# Antibody Fv design review: a BlaI/MecI/CopY family regulator

The target is a BlaI/MecI/CopY family transcriptional regulator from Bacillota.

Target sequence: MGDAKLGLVETHFAEIIWAHEPIGSRELAEICSRELNWKRPTTYNVLRKLCEKGIFQNVKGVVSSVLSREEYYGMQGEEFVEEAFRGSLPAFIAAFTSRKQLSDKEIAEIMNIINGEKG

Starting Fv, with the heavy and light chains each numbered sequentially: VH: QVQLVQSGAEVKKPGSSVKVSCKASGGTSSTYRISWVRQAPGQGLEYLGYILFDADITNYNEKFKGRVTITADKSTSTAYMELSSLRSEDTAVYYCARQDGYNPFTGKQSEVWGQGTMVTVSS VL: DVVMTQSPLSLPVTLGQPASISCRSSQSLSYQGVPNLINWFQQRPGQSPRRLIYKVSKRDSGVPDRFSGSGSGTDFTLKISRVEAEDVGVYYCMQLFQEPPTFGQGTKLEIK

Here is the predicted structure of the unmutated complex.
């Protein structure tokens, strides 16, 4: 996954794509001009780089994600657990909950998510 | 809870123009688009274009070659679609649809359709 | 434009039985990694279209789990595991890979 990792500026650009996809590359460049002060060549060069990383695709000028926002941040979280907790999600959860108490509602929601994954 | 309400049915003569409105109520997303789709009687669906509502950026189906114009009025939360140089084959129900951008709290995008506006083009 | 071809165009089904609707694109969408930009819509008689499935297989909010979508390349399928009376209507696929977005011609589902 390291090859798909985004820098800070690339992350801001990626958030714009995830918020507006599917979007024409011309319309994307217009947004980036307003929000990032990027000229068109900059937008197209960064888009090409992120497409080469396999995060986005540009199909005849239509930009969309290959890796959804949820998938990207899930993979970032997986890498963190692997590096800091040797891949043990229970160890990560134990560390997390030692700092933040989960409400009964949060526990129920988490259990529903986990049970949906097993189904 | 987002709702889209469109303007009422219209009867037009060939060569004239029609402007259909689509007013949004509800919803808290900061980014969304309004798309326009039409359906001729007894036929399937045909895409016209969209507007990114707050950015005021449009994209059109080239088939309509500048006959369609989509605009937004942020003060009334209303999008408009204007179709000019009307022909009999433009007789259709015109729908607007709102697609909200990715919602990080739900992990989902949402899509809501208006009730449709019948436009009849006849001599 | 990408042409989306549905089959069957008319689908009479007995209540409680499965139904399957096929949608084929005139072009293979070019990028590997499966761009998930096929949507399915239901239009009940006299109503606006309603999105059922997005990105090939993801159910929209409030859509019963008897609806499922699958497919890749040029071939996509909507399945209803047990047809109910409320499922009567016309079903459309739509591609969003290339501009303009295009719809299939529709499949009319009826109860026998």
């Amino acid at each position: 996954m390291g090859d798909a990792k985004l820098g800070l500026v690339e992350t801001h650009f990626a958030e714009i794509i995830w918020a507006h996809e599917p979007i024409g590359s011309r319309e994307l460049a217009e947004i980036c001009s307003r929000e990032l002060n990027w000229k068109r060549p900059t937008t197209y060069n960064v888009l090409r780089k992120l497409c080469e990383k396999g995060i986005f695709q540009n199909v005849k000028g239509v930009v969309s994600s290959v890796l959804s926002r949820e998938e990207y941040y899930g993979m970032q979280g997986e890498e963190f657990v692997e590096e800091a907790f040797r891949g043990s999600l229970p160890a990560f959860i134990a560390a997390f909950t030692s700092r933040k108490q989960l409400s009964d509602k949060e526990i129920a929601e988490i259990m529903n998510i986990i049970n949906g994954e097993k189904g | 809870q987002v709702q889209l309400v469109q303007s009422g049915a219209e009867v037009k003569k060939p060569g004239s123009s029609v402007k259909v409105s689509c007013k949004a109520s509800g919803g808290t997303s900061s980014t969304y688009r309004i798309s326009w789709v039409r359906q001729a009687p007894g036929q399937g669906l045909e895409y016209l274009g969209y507007i990114l509502f707050d950015a005021d950026i449009t994209n059109y189906n080239e088939k309509f070659k500048g006959r369609v114009t989509i605009t937004a009025d942020k003060s009334t939360s209303t999008a408009y679609m204007e179709l000019s140089s009307l022909r009999s084959e433009d007789t259709a129900v015109y729908y607007c649809a709102r697609q909200d951008g990715y919602n990080p709290f739900t992990g989902k995008q949402s899509e809501v359709w208006g009730q449709g506006t019948m436009v009849t083009v006849s001599s | 434009d990408v042409v989306m071809t549905q089959s069957p165009l008319s689908l009479p089904v007995t209540l409680g039985q499965p139904a399957s609707i096929s949608c084929r694109s005139s072009q293979s969408l070019s990028y590997q990694g499966v761009p998930n930009l096929i949507n399915w819509f239901q239009q009940r008689p006299g109503q606006s279209p309603r999105r059922l499935i997005y990105k090939v297989s993801k159910r929209d909010s409030g859509v019963p789990d008897r609806f499922s979508g699958s497919g890749s390349g040029t071939d996509f399928t909507l399945k209803i595991s047990r047809v109910e009376a409320e499922d009567v209507g016309v079903y459309y696929c739509m591609q969003l890979f290339q501009e303009p977005p295009t719809f299939g011609q529709g499949t009319k589902l009826e109860i026998k």

All structures and effects on binding are computed predictions, and none has been tested experimentally.

## 1. Light Tyr31Phe + Gln98Asp

In the model, light Tyr31Phe + Gln98Asp looks like a worse binder than the starting design. Light Tyr31 originally grazes target Gln57 and Val59, while light Gln98 rests against target Lys60. The mutant drops a hydroxyl and introduces a shorter, acidic side chain. It cannot be placed reliably, so neither mutation can be singled out, and the starting design stays.

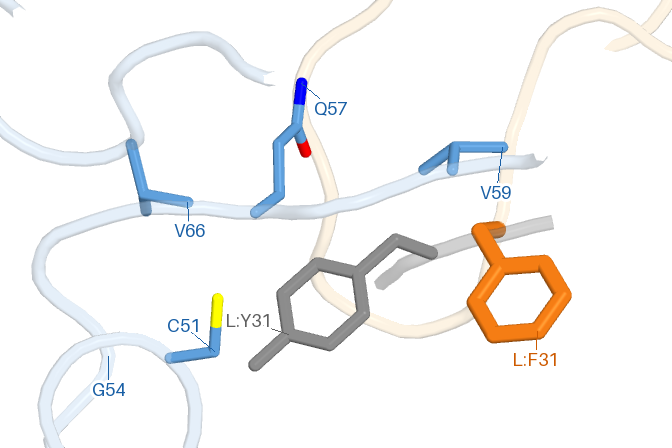
Light Tyr31Phe near target Gln57 and Val59, with the old side chain gray, the new one orange and target residues blue. Dashes in these pictures mark polar contacts in a single prediction; the description keeps to bonds found in a majority of the models.

## 2. Heavy Leu52Trp + Ile57Leu + light Ser30Asn + Lys55Tyr

Introduced together, these mutations produce a predicted loss in binding and are set aside. In CDR-H2, heavy Leu52 meets target Ile31, and heavy Ile57 lies along Glu27, Glu30 and Arg34 of the same target helix. Light Lys55 is peripheral, and light Ser30 has no stable contact. Tryptophan may crowd the helix, but the mutant's position is too uncertain to tell.

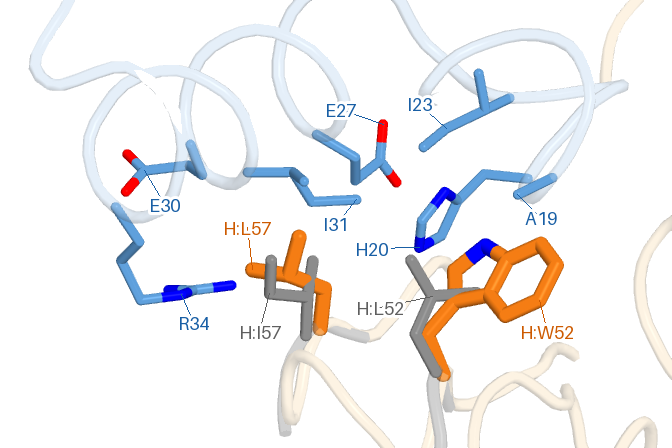
Heavy Leu52Trp + Ile57Leu beside target Glu27, Glu30, Ile31 and Arg34.

## 3. Heavy Arg33His + Thr58Tyr + Gln109Met + light Leu37Ser

This mutant behaves as a compromised binder in the model and is dropped. Heavy Arg33 hydrogen-bonds to the backbone of target His20 and Pro22, and light Leu37 sits against target Ser64. Heavy Thr58 and Gln109 only skim the surface. No dependable binding mode emerges. Histidine plausibly lacks arginine's reach, though the other mutations may contribute.

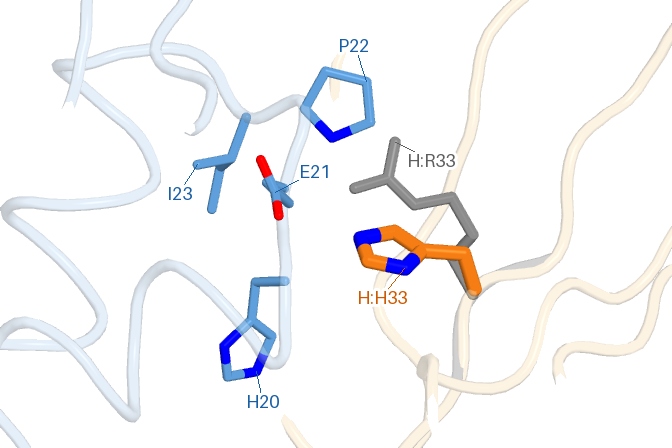
Heavy Arg33His, overlaid on the earlier design's pose, near target His20 and Pro22.

## 4. Heavy Tyr50Met + Ala55Ser + Gly101Pro + Tyr102Phe

The predicted binding call for this combination is a loss, so the starting design stands. Beforehand, the heavy Ala55 backbone hydrogen-bonds to target Arg34 and heavy Tyr102 leans on target Arg69, while heavy Tyr50 and Gly101 make glancing contact. Replacing both tyrosines removes hydroxyls, and proline constrains CDR-H3. Without a reliable complex, the cause stays open.

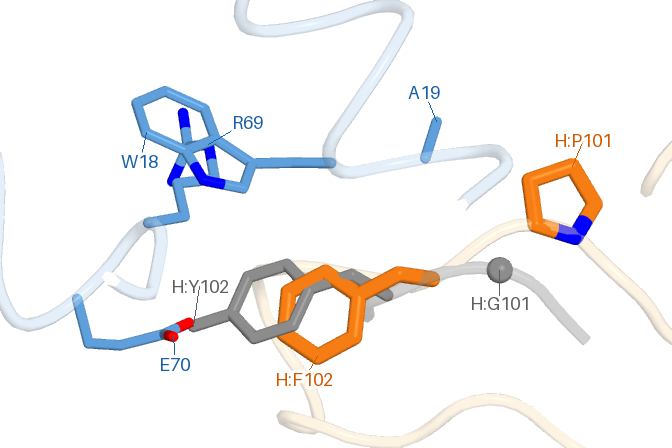
Heavy Gly101Pro + Tyr102Phe near target Ala19, Arg69 and Glu70.

## 5. Heavy Thr31Lys

Heavy Thr31Lys looks like neither a better nor a worse predicted binder than the best design so far, and is not kept. Threonine in this CDR-H1 position touches target His20, whereas lysine forms a salt bridge with target Glu35. The new ion pair may only repay the lost contact and the cost of ordering and desolvating a flexible, charged side chain.

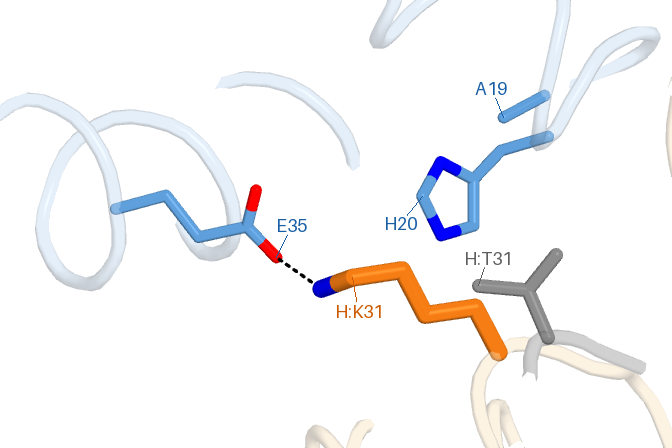
Heavy Thr31Lys with target His20 and Glu35.

## 6. Light Leu96Tyr

Light Leu96Tyr produces no net change in predicted binding, so leucine stays. From CDR-L3, leucine rests on target Pro22. Tyrosine keeps that contact and also reaches target Val62. Either side chain appears to cover the proline adequately, and the extra bulk brings no evident benefit.

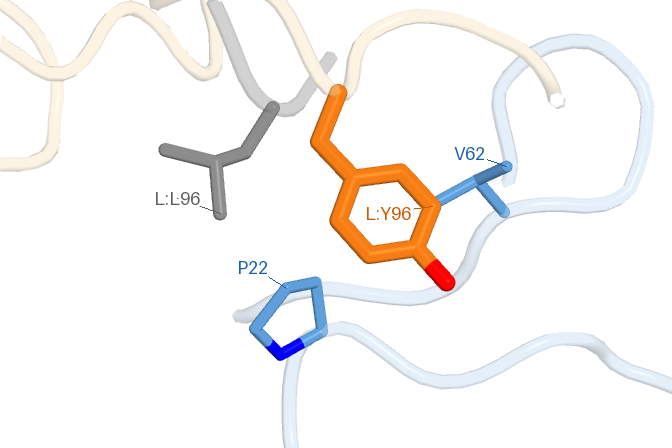
Light Leu96Tyr with target Pro22 and Val62.

## 7. Heavy Tyr50Met + Gln109Lys

Heavy Tyr50Met + Gln109Lys is modeled as a weaker binder and is discarded. Heavy Tyr50 brushes target Ile23, Gly24 and Glu27, and heavy Gln109 brushes target Trp18 and Glu21. Lysine might seem suited to the nearby glutamate, but the mutant finds no well-defined placement. Both mutants carrying heavy Tyr50Met lose ground, which suggests a role for the tyrosine without isolating it.

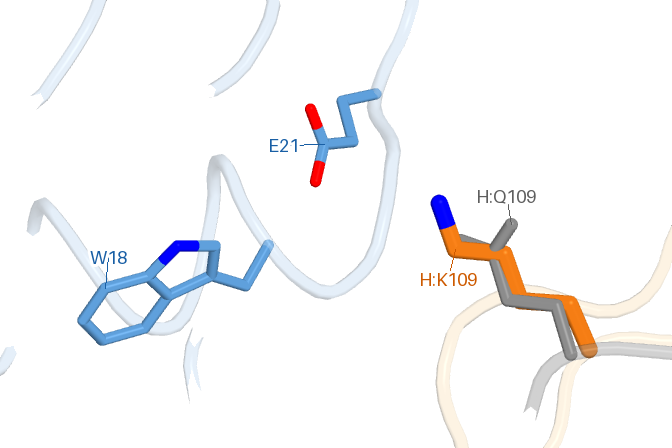
Heavy Gln109Lys near target Trp18 and Glu21.

## 8. Light Leu37Arg

For light Leu37Arg, the computed call is a loss in binding, and leucine is retained. This CDR-L1 leucine lies against target Ser64, and with arginine the complex becomes uncertain. As the only mutation, arginine accounts for the loss, perhaps because a long, charged side chain fits poorly where a compact hydrophobic one sat.

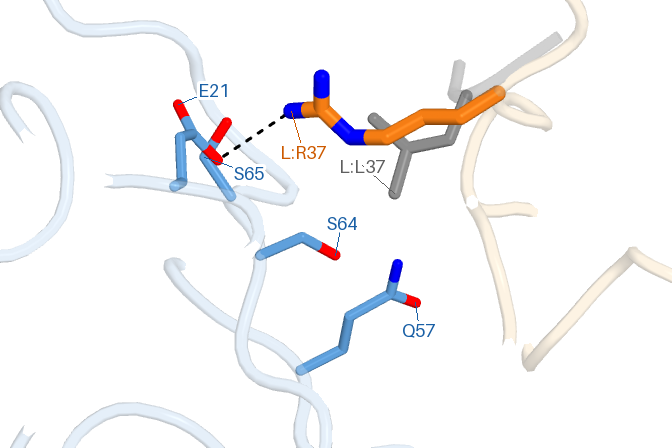
Light Leu37Arg near target Glu21, Ser64 and Ser65.

## 9. Light Pro35His + Glu99Met

Light Pro35His + Glu99Met looks about equal to the best design so far in predicted binding and is not adopted. Where proline grazed target Gln57, light His35 makes a backbone hydrogen bond to it and contacts target Val66. Light Met99 removes a negative charge near target Glu27 but keeps little of the contact with target Val62. Heavy Leu52 also leaves target Ile31, so gains and losses may cancel.

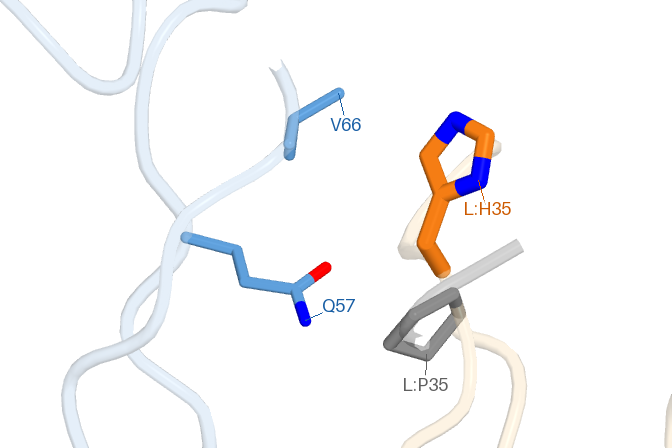
Light Pro35His with target Gln57 and Val66.

## 10. Light Glu99Asp

Introduced alone, light Glu99Asp produces a predicted gain in binding and becomes the best design so far. Aspartate preserves the contact with target Val62, but its carboxylate no longer sits close to target Glu27. Light Phe97 also settles against target Gln57. Shortening the side chain by one methylene probably eases repulsion without sacrificing the fit of CDR-L3.

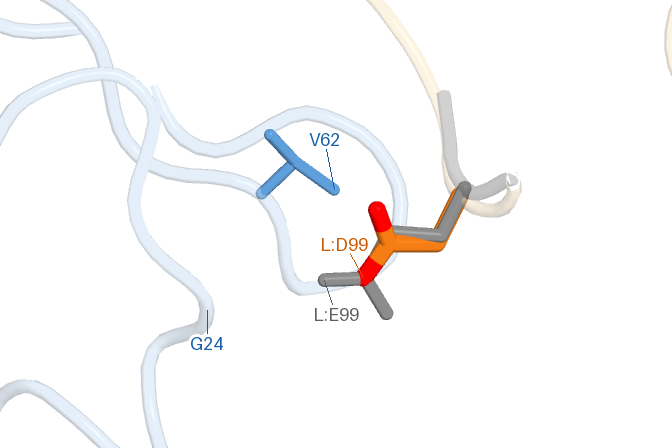
Light Glu99Asp with target Gly24 and Val62.

## 11. Heavy Pro104Gln + Gln109Leu + light Phe97Tyr + Gln98Ser

In the model, this mutant behaves as a far weaker binder than the light Asp99 design, which stays. Light Phe97 and Gln98 together cover target Gln57, Val59 and Lys60, while heavy Pro104 and Gln109 make marginal contact. The mutant has no trustworthy pose. Disturbed CDR-L3 packing and a looser CDR-H3 are both possible causes.

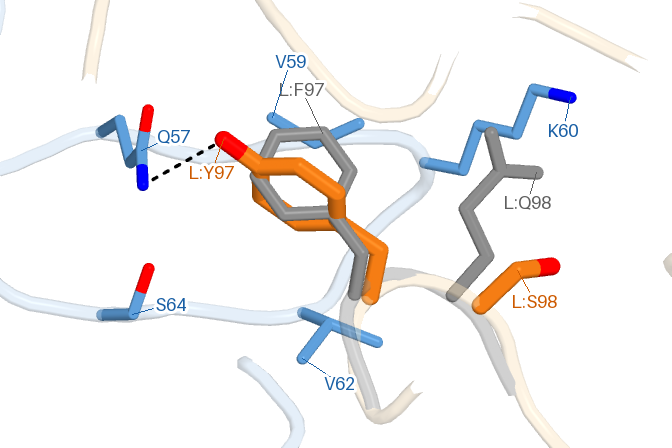
Light Phe97Tyr + Gln98Ser near target Gln57, Val59 and Lys60.

## 12. Heavy Arg33Tyr + light Gln98Asp

The predicted call for heavy Arg33Tyr + light Gln98Asp is a large loss in binding, and neither is kept. Tyrosine is unlikely to reproduce arginine's hydrogen bonds to the target backbone at His20 and Pro22. Aspartate may cover target Val59 and Lys60 less well than glutamine. The new contacts cannot be resolved, and both positions figure in earlier losses, so either could be responsible.

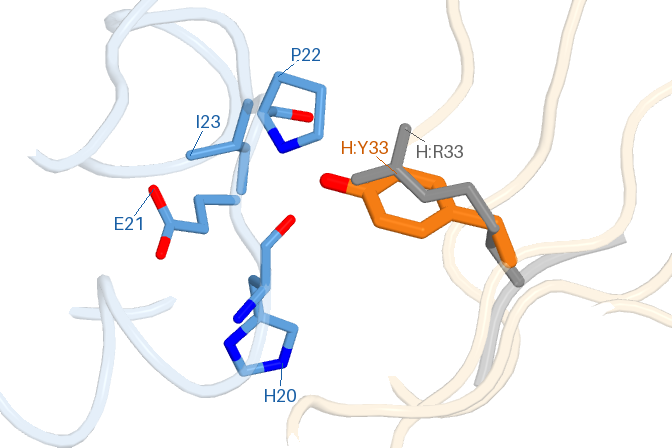
Heavy Arg33Tyr, overlaid on the earlier design's pose, near target His20 and Pro22.

## 13. Heavy Tyr102Asn + light Tyr31Phe + Leu96Val + Gln98Gly

This mutant looks like a much worse predicted binder than the best design so far and is rejected. Heavy Tyr102 lies against target Arg69 and Glu70, hydrogen-bonding to the latter. Light Leu96 meets target Pro22, light Gln98 meets target Val59 and Lys60, and light Tyr31 skims target Gln57. Shrinking several contacting side chains probably removes too much surface, though no reliable complex shows this.

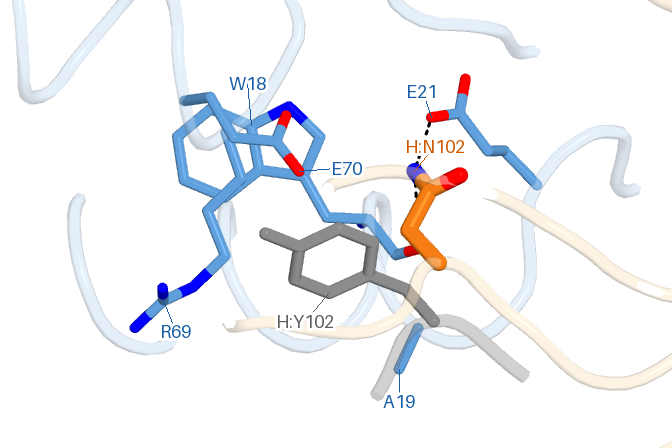
Heavy Tyr102Asn near target Ala19, Arg69 and Glu70.

## 14. Heavy Gln99Arg + Gly101Pro

Added to the best design so far, heavy Gln99Arg + Gly101Pro produces a predicted gain in binding, and both are carried forward. Glutamine had no lasting contact, whereas heavy Arg99 hydrogen-bonds to the backbone of target His20 and Glu21. Heavy Pro101 firms up glycine's faint contact with target Ala19. Heavy Tyr102 also meets that alanine, and heavy Pro104 closes on target Arg69.

These gains apparently outweigh losing the heavy Ala55 bond to target Arg34 and the light Phe97 contact with target Gln57. Arginine suits exposed backbone carbonyls, and proline may preorganize CDR-H3. Neither is tested alone, and the same proline appears in the unfavorable mutant 4.

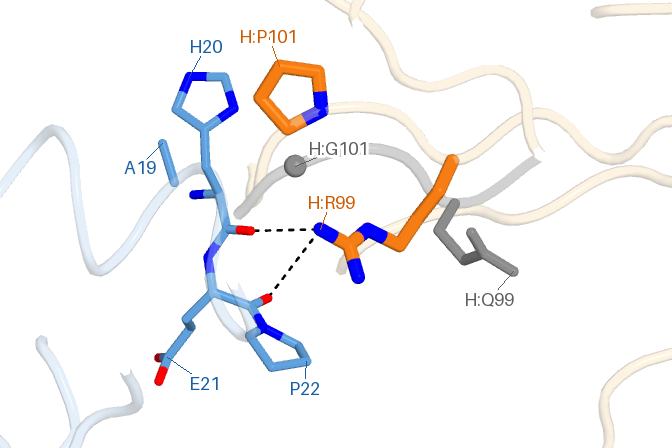
Heavy Gln99Arg + Gly101Pro with target Ala19, His20 and Glu21.

## 15. Heavy Thr31Lys + Ile57Val + light Asn36Arg + Gln98Tyr

This mutant behaves as an improved binder in the model and is kept whole. Heavy Lys31 trades a faint touch on target His20 for a salt bridge with target Glu35. Heavy Val57 retains contact with target Glu27 and Glu30. Light Tyr98 holds target Lys60 and adds Val59, while light Arg36, like the asparagine before it, has no stable partner.

Nearby, heavy Tyr50 gains hydrogen bonds to target Glu27 and the Gly24 backbone, and heavy Leu52 reaches target Glu27. The smaller valine may let CDR-H2 settle closer. Credit cannot be assigned, however, and heavy Thr31Lys alone was neutral in the starting design.

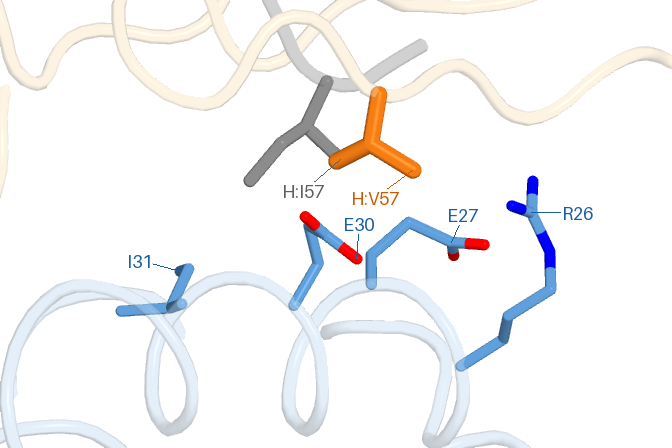
Heavy Ile57Val beside target Arg26, Glu27, Glu30 and Ile31.

## The final design

Mutant 15 is the overall best: VH: QVQLVQSGAEVKKPGSSVKVSCKASGGTSSKYRISWVRQAPGQGLEYLGYILFDADVTNYNEKFKGRVTITADKSTSTAYMELSSLRSEDTAVYYCARRDPYNPFTGKQSEVWGQGTMVTVSS VL: DVVMTQSPLSLPVTLGQPASISCRSSQSLSYQGVPRLINWFQQRPGQSPRRLIYKVSKRDSGVPDRFSGSGSGTDFTLKISRVEAEDVGVYYCMQLFYDPPTFGQGTKLEIK

It carries heavy Thr31Lys + Ile57Val + Gln99Arg + Gly101Pro and light Asn36Arg + Gln98Tyr + Glu99Asp. It is predicted to bind far better than the starting design, with moderate confidence in the modeled interface.

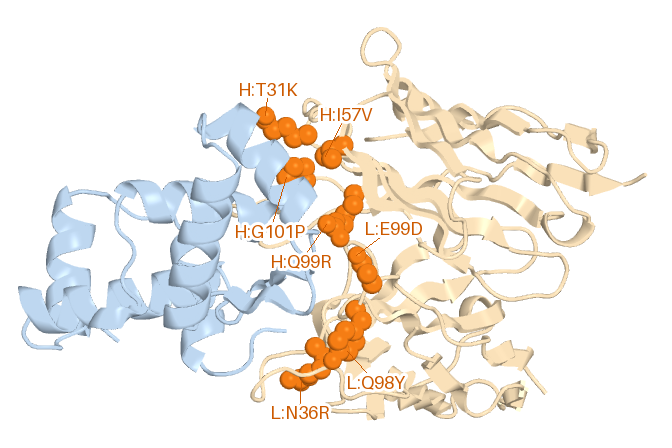
The final complex, with the target pale blue, the binder pale orange and side chains that differ from the start as orange spheres.

## What this target wants from a binder

The predictions favor long hydrogen-bond donors facing the target backbone from His20 to Pro22, supplied by heavy Arg33 and Arg99. Hydrophobic light Leu37 and Leu96 cover target Pro22, with tyrosine tolerated at light 96. The rings of heavy Pro101, Tyr102 and Pro104 span target Ala19, Arg69 and Glu70.

Along the target helix bearing Glu27, the favored design combines hydrogen bonds from heavy Tyr50 and Asn59 with aliphatic heavy Leu52 and Val57. Heavy Lys31, heavy Asp54 and light Lys55 pair with target Glu35, Arg34 and Glu21 respectively, although an added salt bridge need not improve predicted binding. Over target Gln57 to Val62, the models favor aromatic light Phe97 and Tyr98 beside a short light Asp99, the only mutation shown to help on its own.

The predictions argue against arginine at light 37 and a long acidic side chain near target Glu27. Replacing heavy Arg33, Tyr50 or Tyr102, or shrinking light 98, also looks risky, although that evidence comes entirely from combined mutations.